# Nanobody recognition of an actinomycete polyketide cyclase / dehydrase and lipid transport protein

Target, a polyketide cyclase / dehydrase and lipid transport protein from Actinomycetes: MVSTLADALPAAEFTEFHDIVIDAPAADVWAALSATTWADLWLTRPLVILRGLRPAKPDTTRGLLEGGPVVPLYREPGRYIAGGRIARPWKPRPELGPAVATLDDLAAPVTGSWLKYGMDFRLHDLPGGRTRLSTFTLCQPTDEAARRAFGRYWRLIRPFSGLIRRDILHAVARRVQMSLGPGSHPVR

Starting nanobody, numbered sequentially: QVQLQESGGGTVQPGGSLKLSCSAAPERSSGILIMGWFRQAPGQEREFVAGIKKVGGKTYYADSVKGRFTISRDNAMNAVYLQMNSVKAEDTAVYYCAAIDTYIDDPDEEDFDYWGQGTQVTVSS

Modelled complex:
Amino acid sequence: MVSTLADALPAAEFTEFHDIVIDAPAADVWAALSATTWADLWLTRPLVILRGLRPAKPDTTRGLLEGGPVVPLYREPGRYIAGGRIARPWKPRPELGPAVATLDDLAAPVTGSWLKYGMDFRLHDLPGGRTRLSTFTLCQPTDEAARRAFGRYWRLIRPFSGLIRRDILHAVARRVQMSLGPGSHPVR
Amino acid sequence: QVQLQESGGGTVQPGGSLKLSCSAAPERSSGILIMGWFRQAPGQEREFVAGIKKVGGKTYYADSVKGRFTISRDNAMNAVYLQMNSVKAEDTAVYYCAAIDTYIDDPDEEDFDYWGQGTQVTVSS
């Protein structure tokens, strides 16, 4: 049973990792993460990363793994959540591959030139009632043709993808701040 | 928070082989993305031996062990192994397993946040 995105996509060649420290317990961060939507982003257009899975107007009122480029594949409540999909996002009209519902589905062999990709969120307990929230994006081409096609596309979009990922983490942090009680204050 | 446990240390004759193992406690190991081995001989500074990324499988070796040591990992066990072949007297050291729960292209010793207690390897005739 595959239980992490990294275990599902161990050969991912195109990756990015981001994190943020939030001055709140993991339970509060998990609640904020679960409530964060694509509409909460301040700095970037969610559609840059979603262009391959449009509709023209995505449902930005839904959670990060439901209204965007991936579908939910795994969760460990209070700790970890992962989503993913199989597609050809580099095409002008991106093509969806075989449907996936679990990390095992994502890991399974697939016929044809596709990109297997996903993103996850993990909470790490820190001393002093703080939490480190991390997100790992993994993109694994299924063959050399997909690797070349996606690789050219990735180099173009990588800076924007990084901005979107950081924007997501800050959106979660802002939501935690809005829910803090009177005795909870940010630590510099 | 992540606790690393080494095993497999012991005494081996020159030219012999030994396999070291390292695993993280099960409940915290899923977040580890890079693992490696360091060693420290008496009176010397700790030095890098080998490292491996969980994703992509890229491996790194110190020049002193290239061709003799092989690092590998087990996805199911979230464990890392160091196969030591053709061992020499200068390989005698305490070997430490180390890990990072961030993803870094060229990790240095300072990037490793989690360390095991070490296992002794002694090469003696």

All structures and binding changes here are computed predictions, not laboratory measurements.

## Val55 to Arg

In the starting nanobody, the initial baseline, Val55 of CDR2 nestles among target Ala6, Ala12, Phe136 and Leu138. Changing it to Arg is strongly disfavored by the calculation, and no reliable complex emerges. A long, charged side chain probably suits this nonpolar pocket poorly.

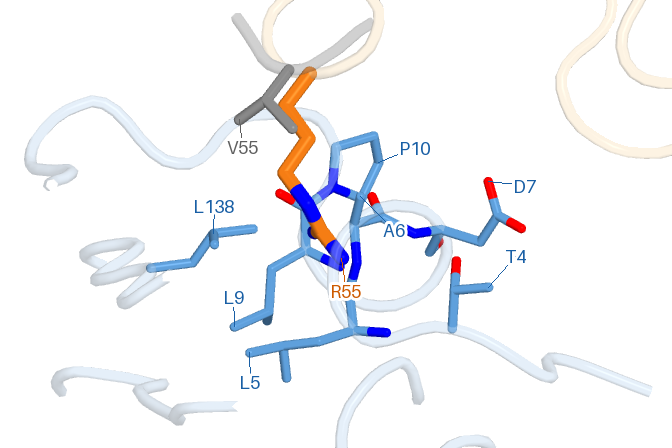
Val55 to Arg, laid onto the baseline pose near target Ala6 and Leu138, with the old side chain gray, the new one orange and target residues blue. Only one of the repeated predictions is pictured each time, with dashes for its possible hydrogen bonds; only those that persist from model to model count as bonds in the text.

## Gly31 to Phe

Gly31 in CDR1 only grazes target Arg122. With Phe here, predicted binding is essentially unchanged, and the baseline stays. The ring lies against target Thr4, Tyr80 and Arg122, while binder Asp101 gains a salt bridge to Arg122 and loses its packing against His124. These gains and losses may cancel.

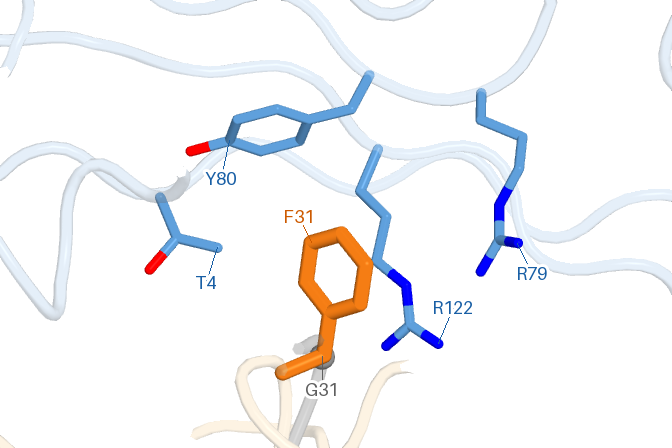
Gly31 to Phe, with target Thr4, Tyr80 and Arg122.

## Val55 to Pro

This variant puts Pro in place of the valine that contacts target Ala6, Ala12, Phe136 and Leu138. It is predicted to bind far more weakly, with no dependable placement on the target. Proline is nonpolar but constrains the backbone, so the site seems to require a suitable shape as well as hydrophobicity.

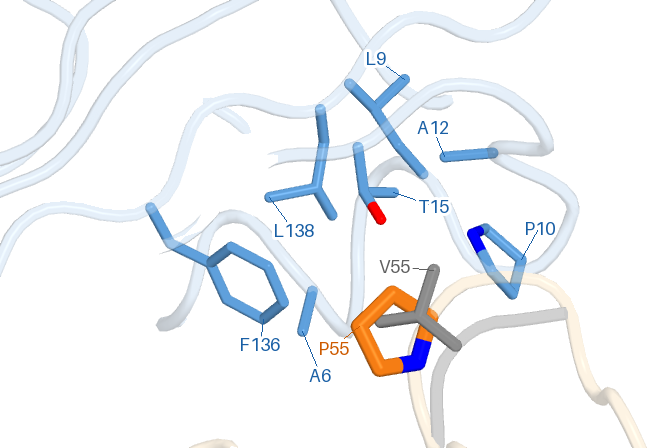
Val55 to Pro, with target Ala6, Ala12, Phe136 and Leu138.

## Gly57 to Asn

Gly57 in CDR2 has no lasting contact with the target. The predicted effect of Asn is strongly negative, and the binding mode becomes uncertain. Contacts do not explain this, though the loop may need glycine's backbone freedom.

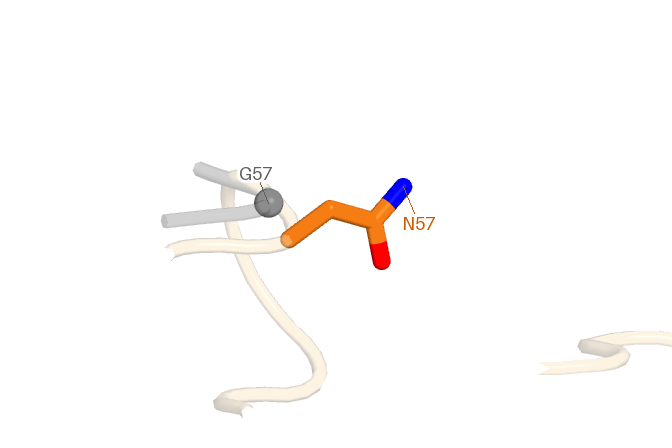
Gly57 to Asn, with no target residue close enough to draw.

## Gly31 to Lys, Gly56 to Gln, Thr102 to Asp and Tyr103 to Leu

Gly31 skims target Arg122, and Gly56 forms a backbone-to-backbone hydrogen bond with target Pro10. In CDR3, Thr102 rests on target Phe17, and Tyr103 on Phe17 and Phe136. Together, the mutations are predicted to diminish binding sharply, leaving no credible pose. Losing an aromatic ring or stiffening CDR2 could contribute, but the causes cannot be separated.

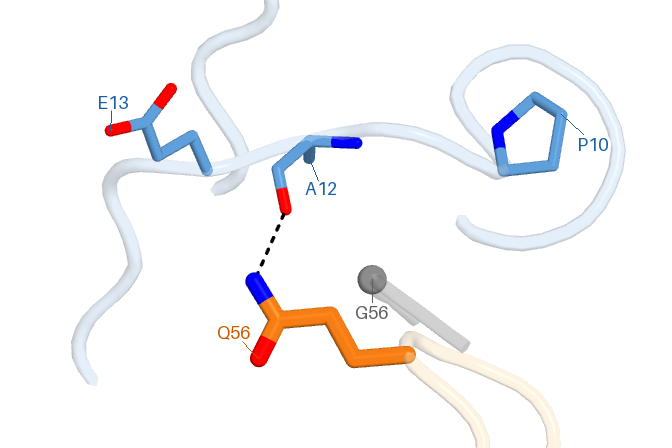
Gly56 to Gln, with target Pro10, Ala12 and Glu13.

## Pro107 to Phe

Pro107 in CDR3 makes no steady contact with the target. The Phe variant is favored by the calculation and becomes the baseline. Phe107 forms no persistent contact either, so any benefit is presumably indirect, perhaps through the conformation of the loop.

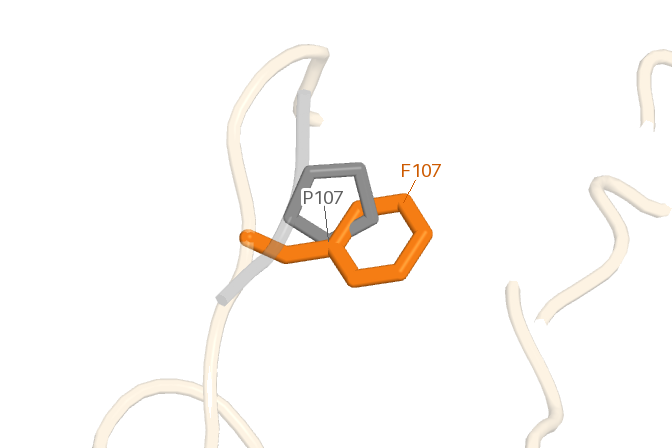
Pro107 to Phe, with no target residue within drawing range.

## Gly31 to Asn, Leu33 to Asn, Asp101 to Gln and Thr102 to Ser

Gly31 lies at the edge of target Arg122, Leu33 of CDR1 meets Phe17 and Phe136, and Thr102 meets Phe17. Asp101 hydrogen-bonds to target His124 and forms a salt bridge with Arg132. This variant is expected to be a much weaker binder and cannot be placed reliably. It removes both nonpolar surface and a paired charge, and either loss might matter.

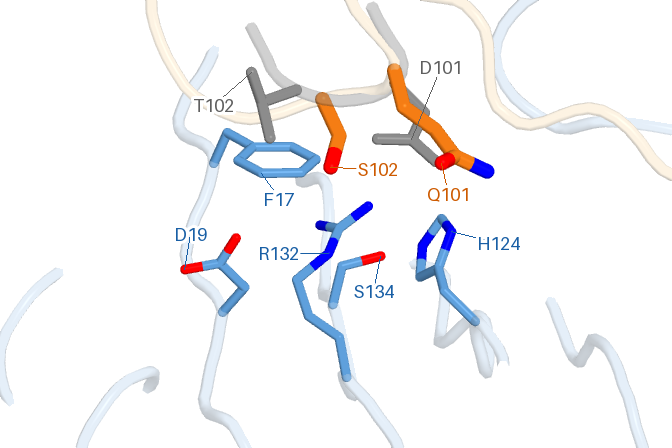
Thr102 to Ser and Asp101 to Gln, laid onto the baseline pose near target Phe17, His124 and Arg132.

## Ser30 to Asp

Ser30 in CDR1 hydrogen-bonds to target Arg122, partly through backbone atoms. Asp in its place is heavily disfavored by the calculation, which settles on no clear complex. An acid beside an arginine looks attractive, and the contacts leave this result unexplained.

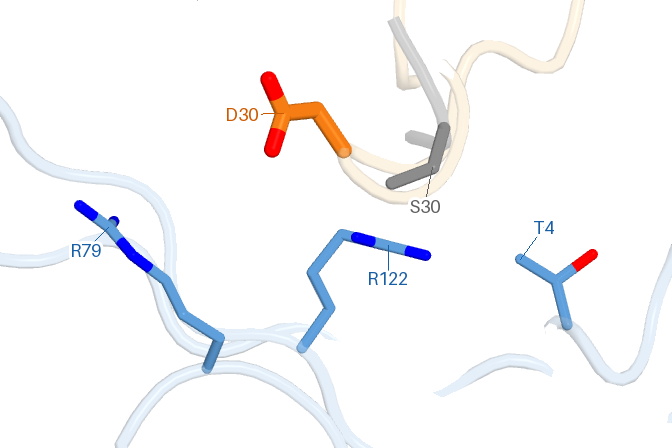
Ser30 to Asp, with target Thr4, Arg79 and Arg122.

## Glu27 to Asp, Ser30 to Tyr, Lys54 to Glu and Tyr103 to Arg

Glu27 in CDR1 has no stable target contact, Ser30 bonds to target Arg122, and Tyr103 covers Phe17 and Phe136. Lys54 in CDR2 leans on the helical target residue Ala6 and pairs with neighboring Asp7. The combined predicted effect is strongly negative, with no trustworthy pose. Glu54 would face a like charge at Asp7, one plausible cause among several.

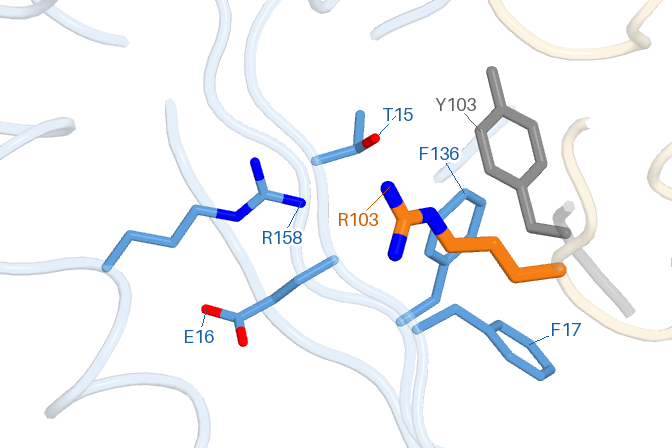
Tyr103 to Arg, laid onto the baseline pose near target Thr15, Phe17 and Phe136.

## Ser30 to Gly, Gly31 to Trp, Lys54 to Arg and Tyr103 to Arg

Ser30 and Gly31 adjoin target Arg122, Lys54 engages Ala6 and Asp7, and Tyr103 contacts Phe17 and Phe136. The variant is predicted to bind more weakly, and its pose shifts. Trp31 lies against target Arg79, Tyr80 and Arg122, and Arg54 keeps the Asp7 salt bridge. However, Arg103 only brushes Phe17, and binder Asp101 loses His124 and Arg132. The new CDR1 contacts apparently cannot offset the losses along the target's strands.

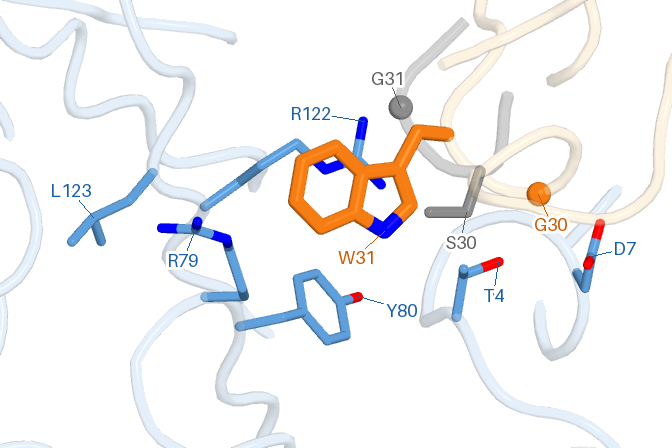
Gly31 to Trp and Ser30 to Gly, with target Arg79, Tyr80 and Arg122.

## Lys54 to Leu

Here Leu alone replaces the lysine that touches target Ala6 and pairs with Asp7. The mutation is predicted to diminish binding greatly, and no convincing complex forms. Leucine offers nonpolar surface but no charge, suggesting that the salt bridge is an important anchor.

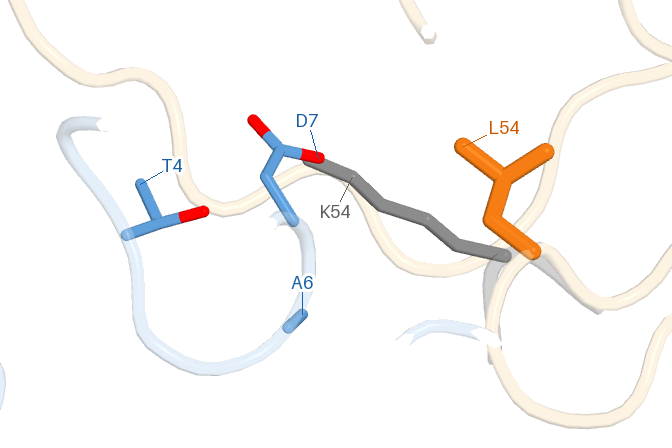
Lys54 to Leu, with target Thr4, Ala6 and Asp7.

## Leu33 to Ile, Gly56 to Tyr, Thr102 to Phe and Tyr103 to Leu

Leu33, Thr102 and Tyr103 gather around target Phe17, while Gly56 bonds to the backbone of Pro10. This combination is expected to be a far weaker binder, with an unresolved binding mode. The new side chains are largely hydrophobic but may fit poorly, and none can be singled out.

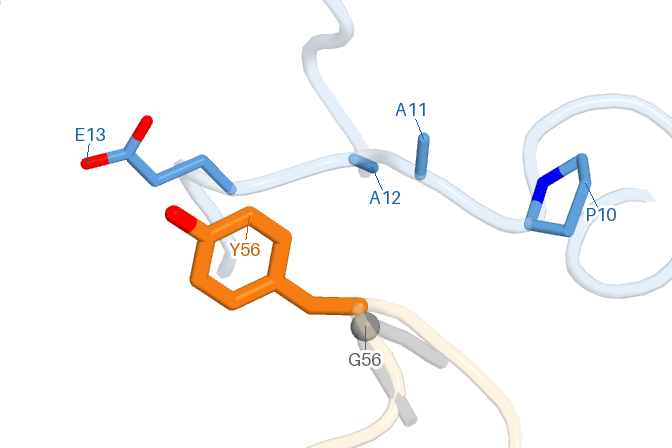
Gly56 to Tyr, with target Pro10, Ala11, Ala12 and Glu13.

## Thr102 to Arg

Thr102 rests against Phe17 on a target strand. Arg at this position is predicted to boost binding and joins Phe107 in the baseline. It retains Phe17 and also lies along target Arg132. The added contact from the longer side chain seems to outweigh the proximity of like charges.

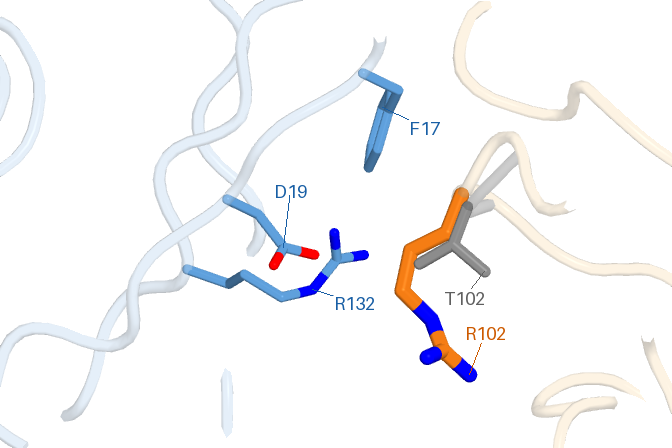
Thr102 to Arg, with target Phe17, Asp19 and Arg132.

## Gly31 to Phe, Asp101 to Glu, Tyr103 to Arg and Asp108 to Ser

Gly31 grazes target Arg122, Asp101 holds His124 and Arg132, and Tyr103 covers Phe17 and Phe136. Asp108 in CDR3 has no regular target partner. The predicted effect is negative. Phe31 again meets target Thr4, Tyr80 and Arg122, but Glu101 switches to Arg122, binder Ser30 loses its hydrogen bonds there, and Arg103 scarcely reaches Phe17. Since Phe31 alone was neutral earlier, the CDR3 changes are likelier causes.

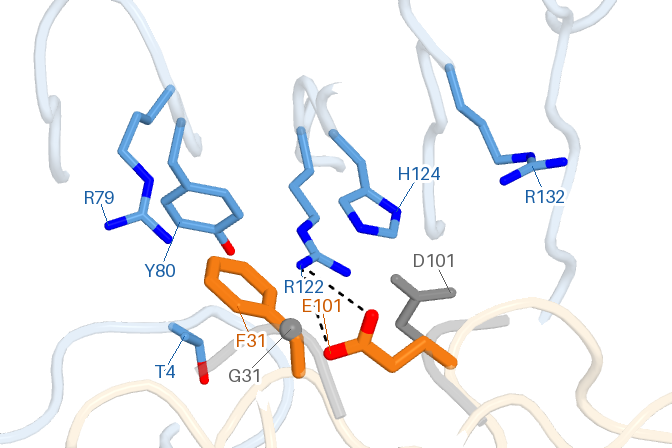
Asp101 to Glu and Gly31 to Phe, with target Tyr80, Arg122, His124 and Arg132.

## Tyr103 to Thr

Tyr103 spans the rings of target Phe17 and Phe136. Substituting Thr is disfavored by the calculation. Thr103 keeps Phe17 but misses Phe136, and binder Arg102 no longer packs against Arg132. A small side chain probably covers too little of this aromatic patch.

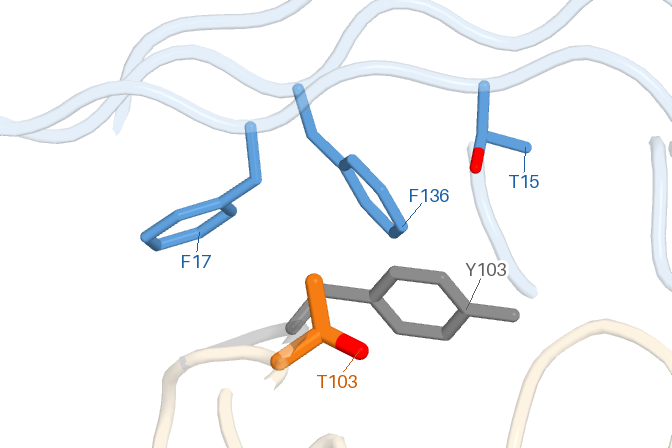
Tyr103 to Thr, with target Thr15, Phe17 and Phe136.

## Ser29 to Ala, Ile100 to Thr, Tyr103 to Trp and Tyr114 to Trp

Of these residues, only Tyr103 steadily contacts the target, at Phe17 and Phe136. Ser29 sits in CDR1, and Ile100 and Tyr114 in CDR3. The variant is predicted to bind more tightly and becomes the baseline.

Trp103 keeps both phenylalanines and adds a hydrogen bond to target Thr15. Trp114 and binder Asp113 settle against target His124, and Arg102 gains a salt bridge to Asp19. Thr100 just reaches target Arg132, while Ala29 stays clear. Binder Ser30 gives up its bonds to Arg122, and Leu33 leaves Phe17. Broader CDR3 coverage plausibly outweighs these losses, although no single mutation can take the credit.

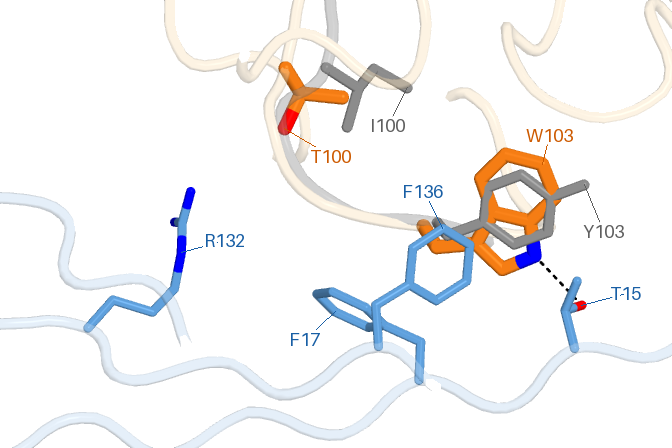
Tyr103 to Trp and Ile100 to Thr, with target Thr15, Phe17, Arg132 and Phe136.

## The resulting nanobody

The best design carries Ala29, Thr100, Arg102, Trp103, Phe107 and Trp114. Its interface is modelled with confidence, and it is predicted to bind far more tightly than the starting nanobody.

Final sequence: QVQLQESGGGTVQPGGSLKLSCSAAPERASGILIMGWFRQAPGQEREFVAGIKKVGGKTYYADSVKGRFTISRDNAMNAVYLQMNSVKAEDTAVYYCAATDRWIDDFDEEDFDWWGQGTQVTVSS

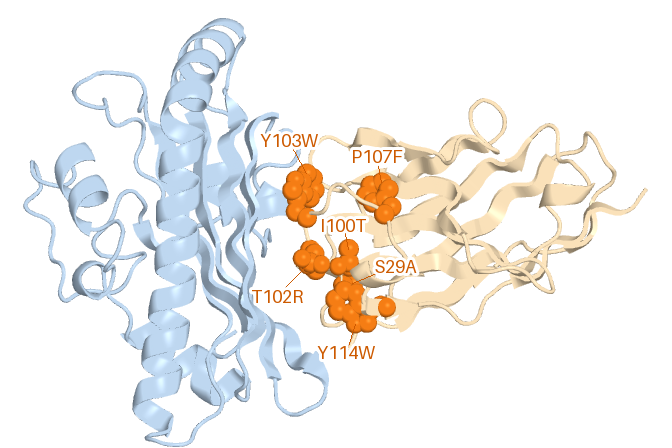
The whole final complex, with the target pale blue, the binder pale orange and side chains that differ from the start as orange spheres.

## What the target asks of a binder

In CDR2, the predictions favor a positive charge at position 54 opposite target Asp7 and a compact valine at 55 among Ala6, Ala12 and Leu138. They also favor keeping Gly57, and probably Gly56, whose backbone bonds to target Pro10.

Along the target's strands, they favor a large aromatic at binder position 103 over Phe17 and Phe136, supported by Leu33. The best design sets Asp101 and Asp113 against target His124 and Arg132, Arg102 beside Phe17 and Asp19, and Trp114 on His124. Phe107 is favored despite having no steady target contact.

The calculations argue against Leu at 54, Arg or Pro at 55, Asn at 57, Asp at 30 and a small residue at 103. Every variant with Leu or Arg at 103, or without Asp101, is also disfavored, though always alongside other mutations. Extra aromatic contact at position 31 brings no predicted gain by itself.